The target was a NUDIX hydrolase from Bacillus, and the starting binder was an antibody Fv. Nothing was measured in a lab: every structure and every effect described here came from computational prediction.

Target sequence: MAMLYKKKVYAYITREKEGVMQLLVFTHRDVPKERIQIPGGIVRPEESLEAAILRKVMEETGLRHLYIERFIDDYIIYVKERQEYEKHHFFHMSLLTKVRDTWEHIVTKENQSATFCYEWVDIERGPALTGKQGEFIYRLLEGMYVK

Starting antibody: VH: QVQLVQSGAEVKKPGSSVKVSCKASGYSINEDPMHWVRQAPGQGLEWIGYIFSAVGSTEYNQKFKDKATITADESTNTAYMELSSLRSEDTAVYYCARFEGRKMYWGQGTLVTVSS VL: DIQMTQSPSTLSASVGDRVTITCSASSSDDYVHWYQQKPGKAPKLLIYTTDKLASGVPARFSGSGSGTEFTLTISSLQPDDFATYYCHQLGEKTATFGQGTKVEVK

Here is the predicted structure of the unmutated complex.
């Protein structure tokens, strides 16, 4: 039996600064006490996972020059409100340019806009991401020491 | 396998324009920026600009901002660069290029010769 | 407007020599990428993000640097390494190539 999944992709975007491995995270402007998030979103019909994550990162962060280090892992969840399954795919990505410590990026969708406020957090301090977005952060630490 | 195939050589008169194509295969051009680079005879590499077609974003070297126009057609997986008001100093080989991180892919180059 | 200056412009060397090429950026603290180009061919990526070896590139090539000063080193020059080398800086909205360094037979 083939199940219809809504496919989503998420990016663990990392950098090393002064010996510290950091993860790119954001919150929405004007949403106080929001848990930090990582960029990602819905895969289009007939779009590969790799094309989707590169597109979503540009759309949500404005970053244009980065590459996929590897696919990390995935999981399936049931979204009760929509009575559907979602499959969430996680990628590790690295930069081809040095990037600012903080910035804001305006995301416009269907004539509505939101401002995403970006910052970097220390991966080894175990950042608490929204929902299950942090499920595979531990796999980044394995890659840093096992390489 | 990723491949970038460019249109053939062009001979143009000063004041005219030219449009060079770069057809990609093995990936979608909306995945990351497509760059254009030129090399005049006996000279070094000169970056012209790029297009990130997924969001219709372009960036140009200031030197070429009034000279080059970069576009893309996702339905044919093809990027284009148009050069206007051609001069003899625009004689060069023009490359499209993809910076995929650990690899870089170049088209074979398109010679544009501007002479009267 | 970033300018990148390579030194030397031309270098004469023999097989087995250690070759060092320097690239100076005018104002940006960013990564530098290095390329090799042979006559009539498109450039080939050697080093990305300053010090990482590109796929399929021999280990005799290495890169280093920070701030405005960067180097490409060939630890023991081979016959295949006679070529022109370019440094390249890729910023968020800009890119600049150095003017090139030709490595030729002594």
């Amino acid at each position: 039996m083939a199940m219809l999944y809504k496919k989503k992709v998420y990016a663990y975007i990392t950098r090393e600064k002064e010996g510290v491995m950091q993860l790119l995270v954001f919150t929405h402007r004007d949403v106080p006490k929001e848990r930090i998030q990582i960029p990602g979103g819905i895969v289009r019909p007939e779009e590969s996972l790799e094309a989707a994550i590169l597109r979503k990162v540009m759309e949500e962060t404005g970053l244009r020059h980065l590459y996929i280090e590897r696919f990390i892992d995935d999981y399936i969840i049931y979204v009760k409100e929509r009575q559907e399954y979602e499959k969430h795919h996680f990628f590790h990505m690295s930069l081809l340019t040095k990037v600012r410590d903080t910035w804001e990026h305006i995301v416009t969708k269907e004539n509505q806009s939101a401002t995403f406020c970006y910052e970097w957090v220390d991966i080894e301090r175990g950042p608490a991401l929204t929902g299950k977005q942090g499920e595979f952060i531990y796999r980044l630490l394995e890659g840093m020491y096992v390489k | 396998q990723v491949q970038l195939v460019q249109s053939g050589a062009e001979v143009k008169k000063p004041g005219s324009s030219v449009k060079v194509s770069c057809k990609a295969s093995g990936y979608s051009i909306n995945e990351d920026p497509m760059h254009w680079v030129r090399q005049a005879p006996g000279q070094g590499l000169e970056w012209i600009g790029y297009i990130f077609s997924a969001v219709g974003s372009t960036e140009y070297n200031q030197k070429f901002k009034d000279k080059a126009t970069i576009t893309a057609d996702e339905s044919t997986n093809t990027a284009y660069m148009e050069l206007s008001s051609l001069r003899s100093e625009d004689t060069a080989v023009y490359y499209c290029a993809r910076f995929e991180g650990r690899k870089m892919y170049w088209g074979q180059g398109t010679l544009v010769t501007v002479s009267s | 407007d970033i300018q990148m200056t390579q030194s030397p412009s031309t270098l004469s060397a023999s097989v087995g020599d250690r070759v060092t090429i320097t690239c100076s950026a005018s104002s940006s603290d960013d990564y530098v990428h290095w390329y090799q180009q042979k006559p009539g061919k498109a450039p080939k990526l050697l080093i990305y993000t300053t010090d990482k070896l590109a796929s399929g590139v021999p280990a005799r090539f290495s890169g280093s640097g920070s701030g405005t000063e960067f180097t490409l080193t060939i630890s023991s020059l081979q016959p295949d390494d006679f070529a022109t080398y370019y440094c390249h800086q890729l910023g968020e909205k800009t890119a600049t190539f150095g003017q090139g360094t030709k490595v030729e037979v002594k």

Residues are numbered sequentially along each chain, without a standard antibody scheme. H: marks the heavy chain, L: marks the light chain, and residues with no prefix belong to the target.

In the starting model, CDR-H2 lay against the target helix bearing R55 and M58. Both chains met the loop containing R64 and H65, where H:E59 formed a salt bridge with R64. On the adjoining strand, H:R102 rested on Y67 and paired with E69, while the light chain covered the loop from L96 to K98. Each design was made from the baseline, the best design up to that point, and compared with it.

The first design combined H:G101->L in CDR-H3 with L:K93->A in CDR-L3. The glycine had only grazed Y67 and L96, and the lysine had sat near the similarly charged R64. Predicted affinity was far lower, so the starting antibody remained the baseline. The complex could not be modelled reliably, leaving no contacts to explain the loss or assign it to either swap.

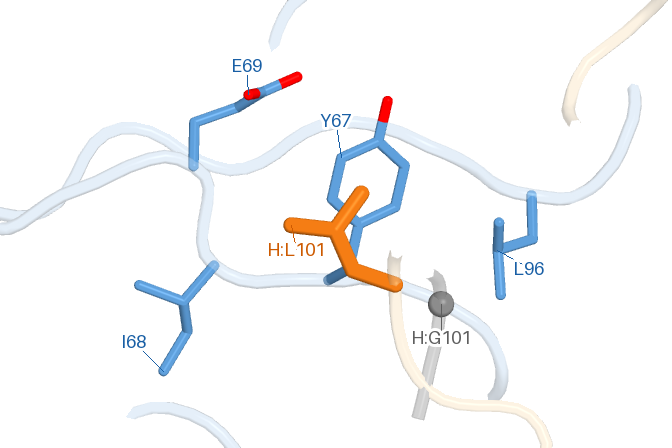
H:G101->L is shown near Y67, E69 and L96, with the old residue in gray, the new one in orange and the target's residues in blue. Only one of the repeated predictions is pictured each time, with dashes for its possible hydrogen bonds; some don't hold up in repeat predictions, and the text doesn't count them.

Next came H:E31->Q in CDR-H1, where the glutamate had rested against A51. This design was predicted to bind more tightly and became the baseline. The glutamine touched E50 and L54 as well as A51, and farther away H:V55 reached R55 and H:F99 reached L96. Removing a negative charge near E50 probably let a side chain of similar size settle closer.

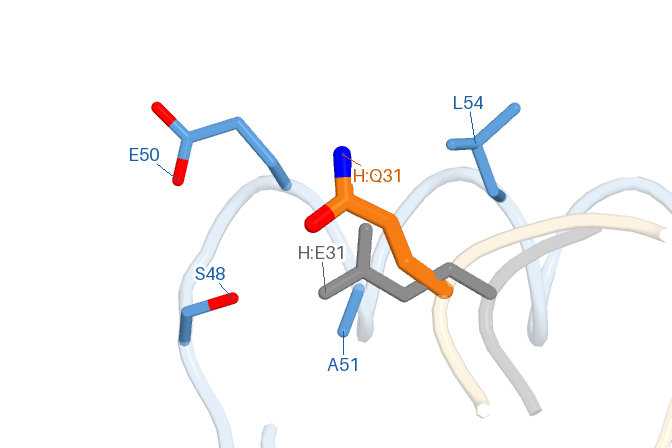
H:E31->Q is shown with E50, A51 and L54.

L:E92->K reversed the charge of a CDR-L3 residue whose backbone had hydrogen-bonded to H65. Predicted affinity was essentially unchanged, and the swap was not kept. The lysine made no consistent contact, although L:D30 picked up T97 and L:L90 picked up L96. In this pose, the side chain at L:92 seemed to contribute little.

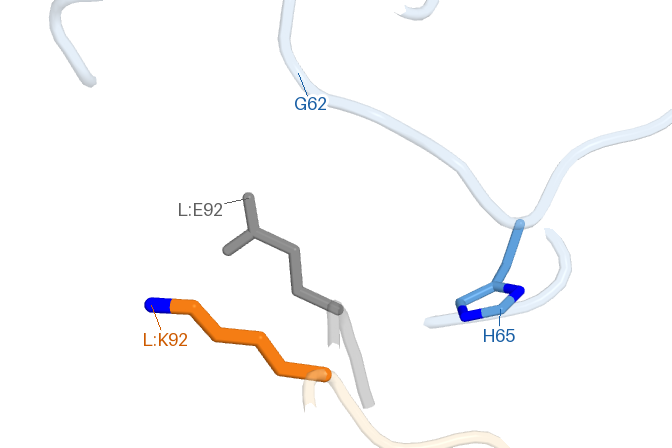
L:E92->K is shown beside G62 and H65.

H:P33->S in CDR-H1 was paired with L:L90->T in CDR-L3. Both original residues had packed against H65. The pair was predicted to bind more weakly and was dropped. The serine lost steady contact with the target, while the threonine still touched H65 and gained a backbone hydrogen bond to T97. Less nonpolar surface around H65 may have outweighed the new bond, though either swap could have been responsible.

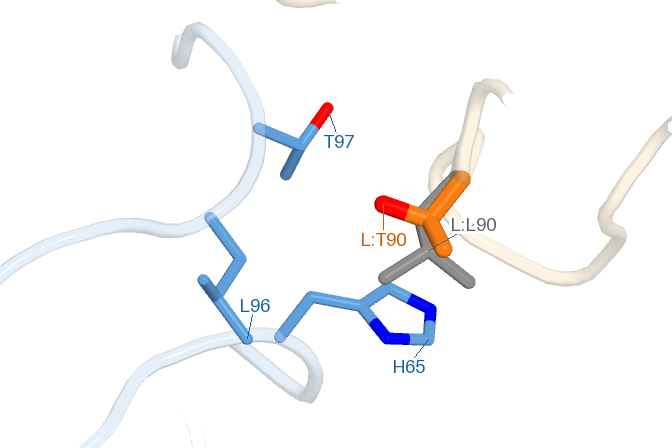
L:L90->T is shown with H65, L96 and T97.

Two neighbors in CDR-H3 then changed together, H:E100->Q and H:G101->P. The glutamate had only brushed Y67, and the glycine had brushed Y67 and L96. Predicted affinity was higher, and both swaps entered the baseline. H:Q100 now packed against Y67, and H:P101 against Y67 and L96. Proline may have stiffened the loop while adding nonpolar surface, and glutamine removed a charge beside an aromatic ring, but their effects could not be separated. The antibody also shifted: H:H35 gained a hydrogen bond to H65, H:P33 and H:V55 reached R64, and H:Q31 left E50 and A51.

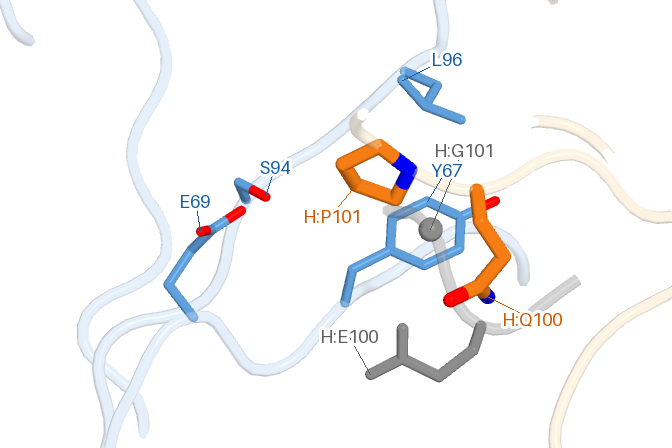
H:E100->Q and H:G101->P are shown with Y67, E69 and L96.

The following design carried H:F52->M in CDR-H2 and L:E92->V. The phenylalanine had lain against M58 and R64. In the shifted pose, L:E92 had packed against L63, H65 and T97, with hydrogen bonds to H65, T97 and the backbones of R64 and H65. The design was predicted to bind more weakly and was set aside. Methionine kept the old contacts and added L54, but valine held only a backbone bond to H65. The antibody moved, losing the contacts of H:P33 and the bond from H:H35. Valine's inability to make side-chain hydrogen bonds was one plausible cause.

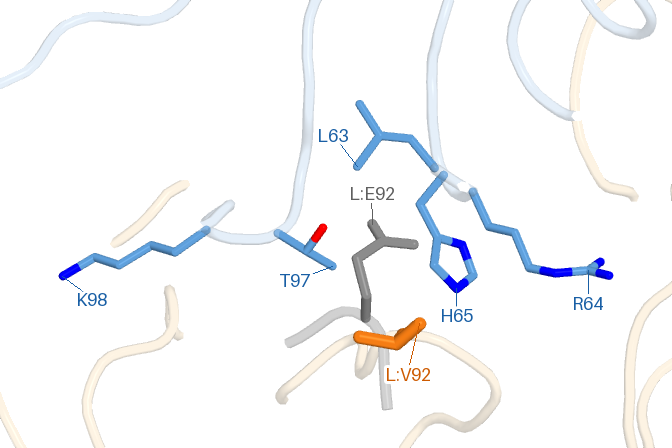
L:E92->V is shown with L63, R64, H65 and T97.

L:L90->Y and L:E92->T altered CDR-L3 in two places. The leucine had packed against T97 and shared a backbone hydrogen bond with K98, while the glutamate had bridged the L63 to H65 loop and T97. Predicted affinity fell sharply, and neither swap was retained. Tyrosine found H65, L96 and T97, but threonine hardly reached R64 and H65. The pose moved, pulling H:P33 and H:H35 away from their partners. A bulkier residue at L:90, a shorter one at L:92, or both could have displaced the antibody.

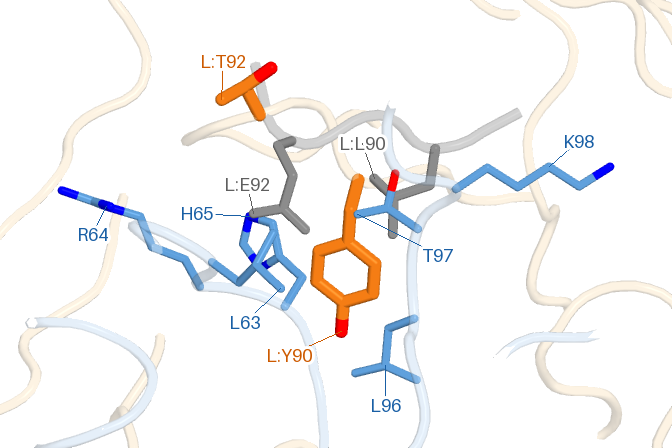
L:L90->Y and L:E92->T are shown with R64, H65, L96 and T97.

H:R102->Y replaced the CDR-H3 arginine that had formed a salt bridge with E69. The design was predicted to bind much more weakly, and the arginine stayed. Tyrosine still hydrogen-bonded to E69, while H:V55 lost touch with R64. Because this was a lone swap, it suggested that a neutral hydrogen bond was a poor substitute for a positive charge opposite E69.

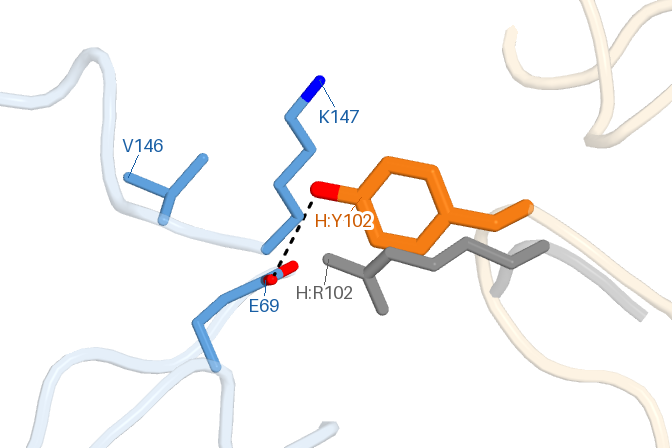
H:R102->Y is shown with E69, V146 and K147.

The framework swap L:Y48->F was tried with L:L90->S. The tyrosine had made only glancing contact with L96, whereas the leucine had engaged T97 and K98. Predicted affinity was much lower, leaving the baseline as it was. Phenylalanine packed against Y67, but serine only skimmed H65 and T97, and the pose shifted away from the contacts of H:P33 and H:H35. Serine may have been too small to fill the space between the two target loops, although the framework swap could also have contributed.

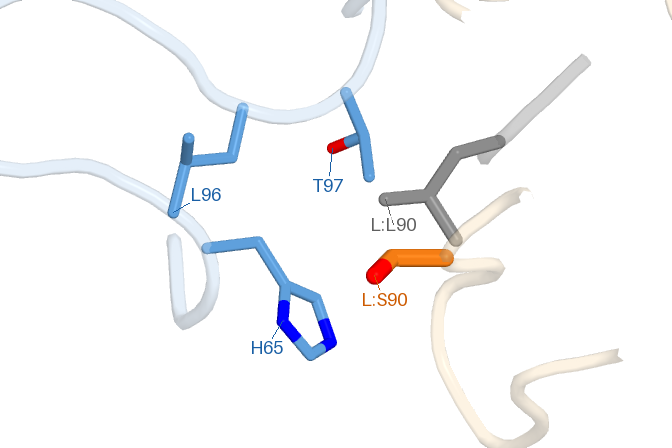
L:L90->S is shown with H65, L96 and T97.

L:E92->Q kept the length of the glutamate that had linked L63, R64, H65 and T97, but removed its charge. A large drop in affinity was predicted, and the swap was rejected. Glutamine retained L63 and the bonds to T97 and the R64 backbone, yet lost H65. H:F99 and H:Q100 also let go of Y67. A carboxylate accepts hydrogen bonds at both oxygens, whereas an amide turns one of those sites into a donor, which probably broke the network. Lysine had been tolerated here earlier, but that was before the pose changed and the network formed.

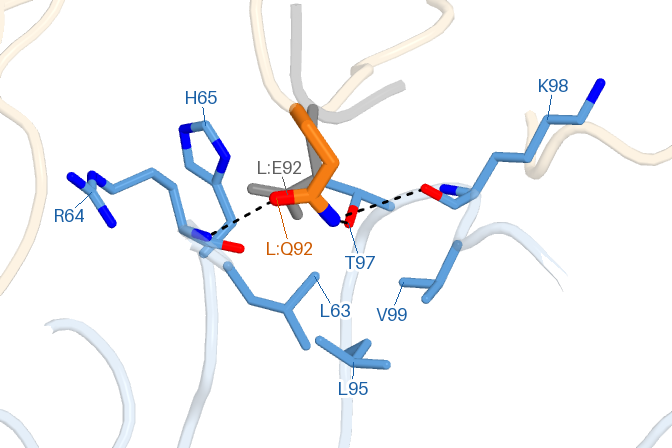
L:E92->Q is shown with L63, R64, H65 and T97.

Another design joined H:R102->Y to L:Y31->N in CDR-L1. The arginine had paired with E69, and the tyrosine had covered L95 and L96 while hydrogen-bonding to the E16 backbone. This combination was predicted to bind far more weakly and was discarded. H:Y102 made no lasting contact, and L:N31 touched only K98. Since the arginine swap had been costly alone, the result said little about the asparagine.

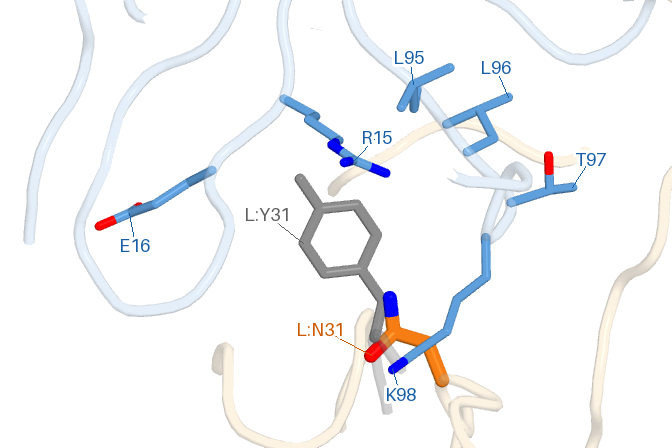
L:Y31->N is shown with E16, L95, L96 and K98.

H:P33->L came with L:D30->G in CDR-L1. The proline had packed against R64 and H65, and the aspartate had just reached K98. Predicted affinity was lower, so the baseline stood. Leucine touched M58 and R64 but not H65, and glycine remained at the fringe of K98. The antibody shifted, losing the hydrogen bonds from H:H35 to H65 and from H:F99 to Y67. Leucine may have fitted poorly where the compact proline had sat, though glycine could also have loosened CDR-L1.

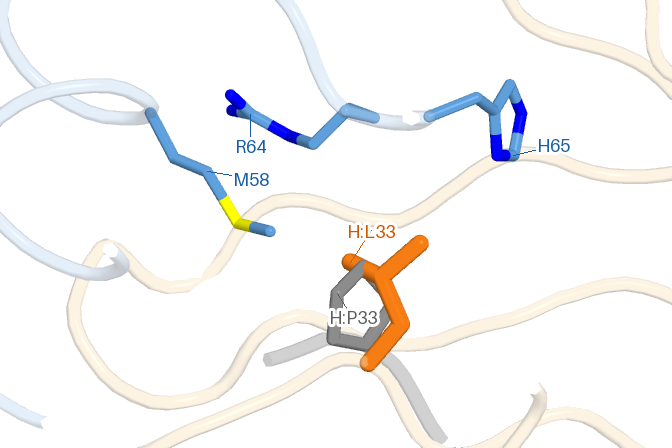
H:P33->L is shown with M58, R64 and H65, with the old binder laid onto the new pose.

L:Y31->V was combined with L:T49->K in CDR-L2. The tyrosine had contacted E16, L95 and L96, and the threonine had rested on L96. Weaker binding was predicted, and both swaps were left behind. Lysine still packed against L96, but valine scarcely reached it and lost the other partners. Reduced cover over the two leucines was a likely reason, with a possible added cost from placing a charge beside L96.

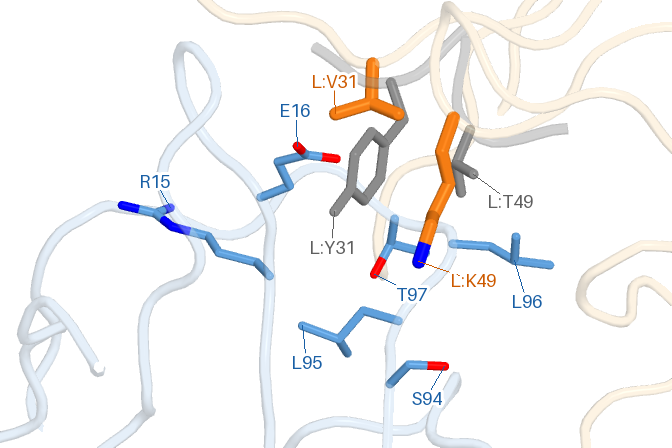
L:Y31->V and L:T49->K are shown with E16, L95 and L96.

In CDR-H2, H:F52->A and H:A54->V were made together. The phenylalanine had packed against M58 and R64, while the alanine had no steady partner. The design was predicted to bind more tightly and became the new baseline. H:A52 still touched R64, and H:V54 packed against R55 and M58. H:Y50 and H:S57 gained contacts with R64, and H:Q31 with L54, although L:Y31 lost its bond to E16. Moving nonpolar bulk along the loop may have seated it better on the helix, but neither swap was tested alone.

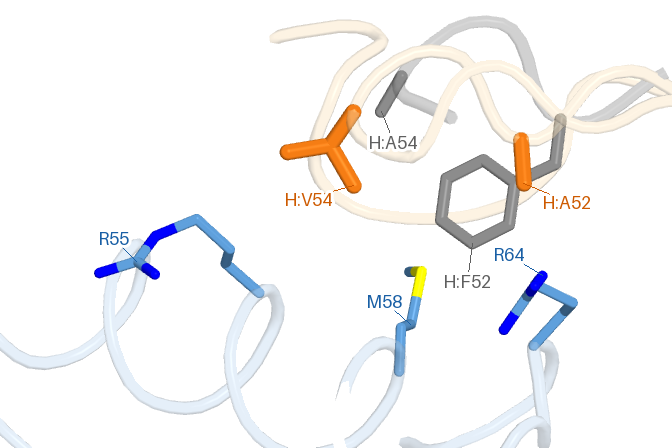
H:F52->A and H:A54->V are shown with R55, M58 and R64.

H:H35->L in CDR-H1 was then paired with L:Y31->V. The histidine had both packed against and hydrogen-bonded to H65, and the tyrosine had spanned L95, L96 and T97. Predicted affinity dropped steeply, and neither swap was adopted. Leucine had no stable contact, and valine kept L96 and T97 but missed L95. H:F99 and H:Q100 lost Y67 as well. Removing a polar partner of H65 probably added to the cost of the smaller residue at L:31.

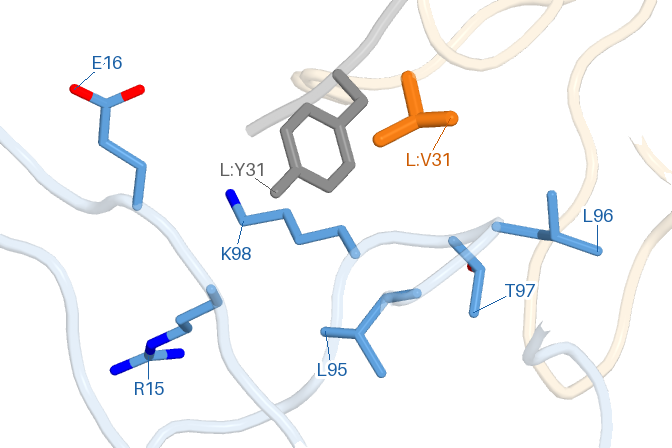
L:Y31->V is shown with L95, L96 and T97.

H:Q31->I and L:Y31->D changed the first CDR of each chain. The glutamine had touched L54, and the tyrosine had covered L95 through T97. The result was lower predicted affinity, with no change of baseline. Isoleucine preserved the L54 contact, but aspartate only grazed K98, and L:H33 lost its bond to the L96 backbone. A short, charged side chain seemed ill suited to this leucine-rich patch, though isoleucine's share remained unknown.

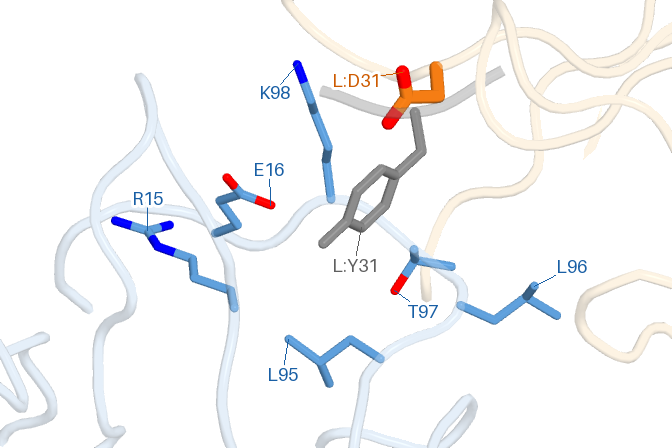
L:Y31->D is shown with L95, L96, T97 and K98.

H:P33->Y put an aromatic ring where proline had nestled against R64 and H65. It was predicted to bind more weakly and was not carried forward. Tyrosine reached M58, H65 and Y67 and hydrogen-bonded to the H65 backbone. However, the antibody shifted, separating H:H35 from H65, H:Y50 from R64 and H:Q31 from L54. The new contacts apparently did not repay the disruption around them.

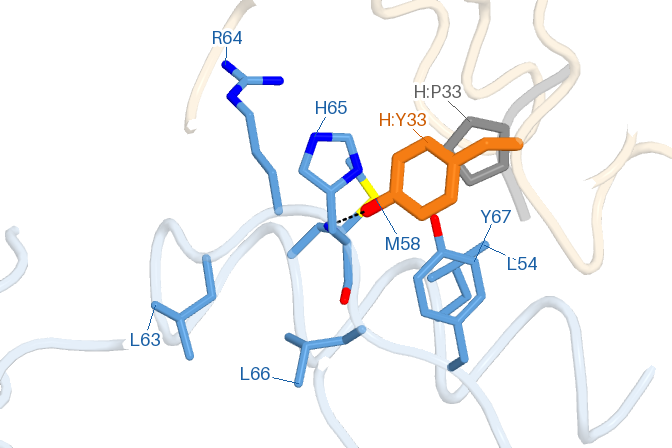
H:P33->Y is shown with M58, R64, H65 and Y67, with the old binder laid onto the new pose.

The best design overall carried H:E31->Q, H:F52->A, H:A54->V, H:E100->Q and H:G101->P, with the light chain unchanged. It was predicted to bind far more tightly than the starting antibody, and its interface was modelled with confidence.

Final antibody: VH: QVQLVQSGAEVKKPGSSVKVSCKASGYSINQDPMHWVRQAPGQGLEWIGYIASVVGSTEYNQKFKDKATITADESTNTAYMELSSLRSEDTAVYYCARFQPRKMYWGQGTLVTVSS VL: DIQMTQSPSTLSASVGDRVTITCSASSSDDYVHWYQQKPGKAPKLLIYTTDKLASGVPARFSGSGSGTEFTLTISSLQPDDFATYYCHQLGEKTATFGQGTKVEVK

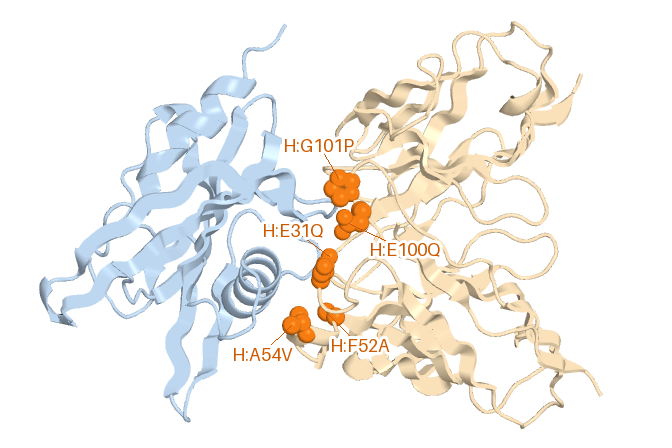
The whole final complex is shown with the target in pale blue, the binder in pale orange and the side chains that differ from the start as orange spheres.

The predictions favored a binder that enclosed the R64 and H65 loop with a compact proline at H:33, a hydrogen-bonding histidine at H:35 and, in the final pose, a glutamate at L:92. They also favored a positive charge at H:102 opposite E69. The L95 to T97 loop was best served by a broad aromatic side chain at L:31 and a medium-sized nonpolar one at L:90, although those positions were only changed alongside others. Glutamine and proline together at H:100 and H:101 suited Y67 and L96. Along the helix, the models preferred neutral glutamine to glutamate at H:31, and alanine at H:52 paired with valine at H:54.

The changes to avoid, by these predictions, were removing the charge at H:102, disturbing an established hydrogen-bond network at L:92, adding bulk at H:33 and shrinking L:31. New contacts at a swapped residue were a poor guide when they came at the expense of the existing hold on H65 and Y67.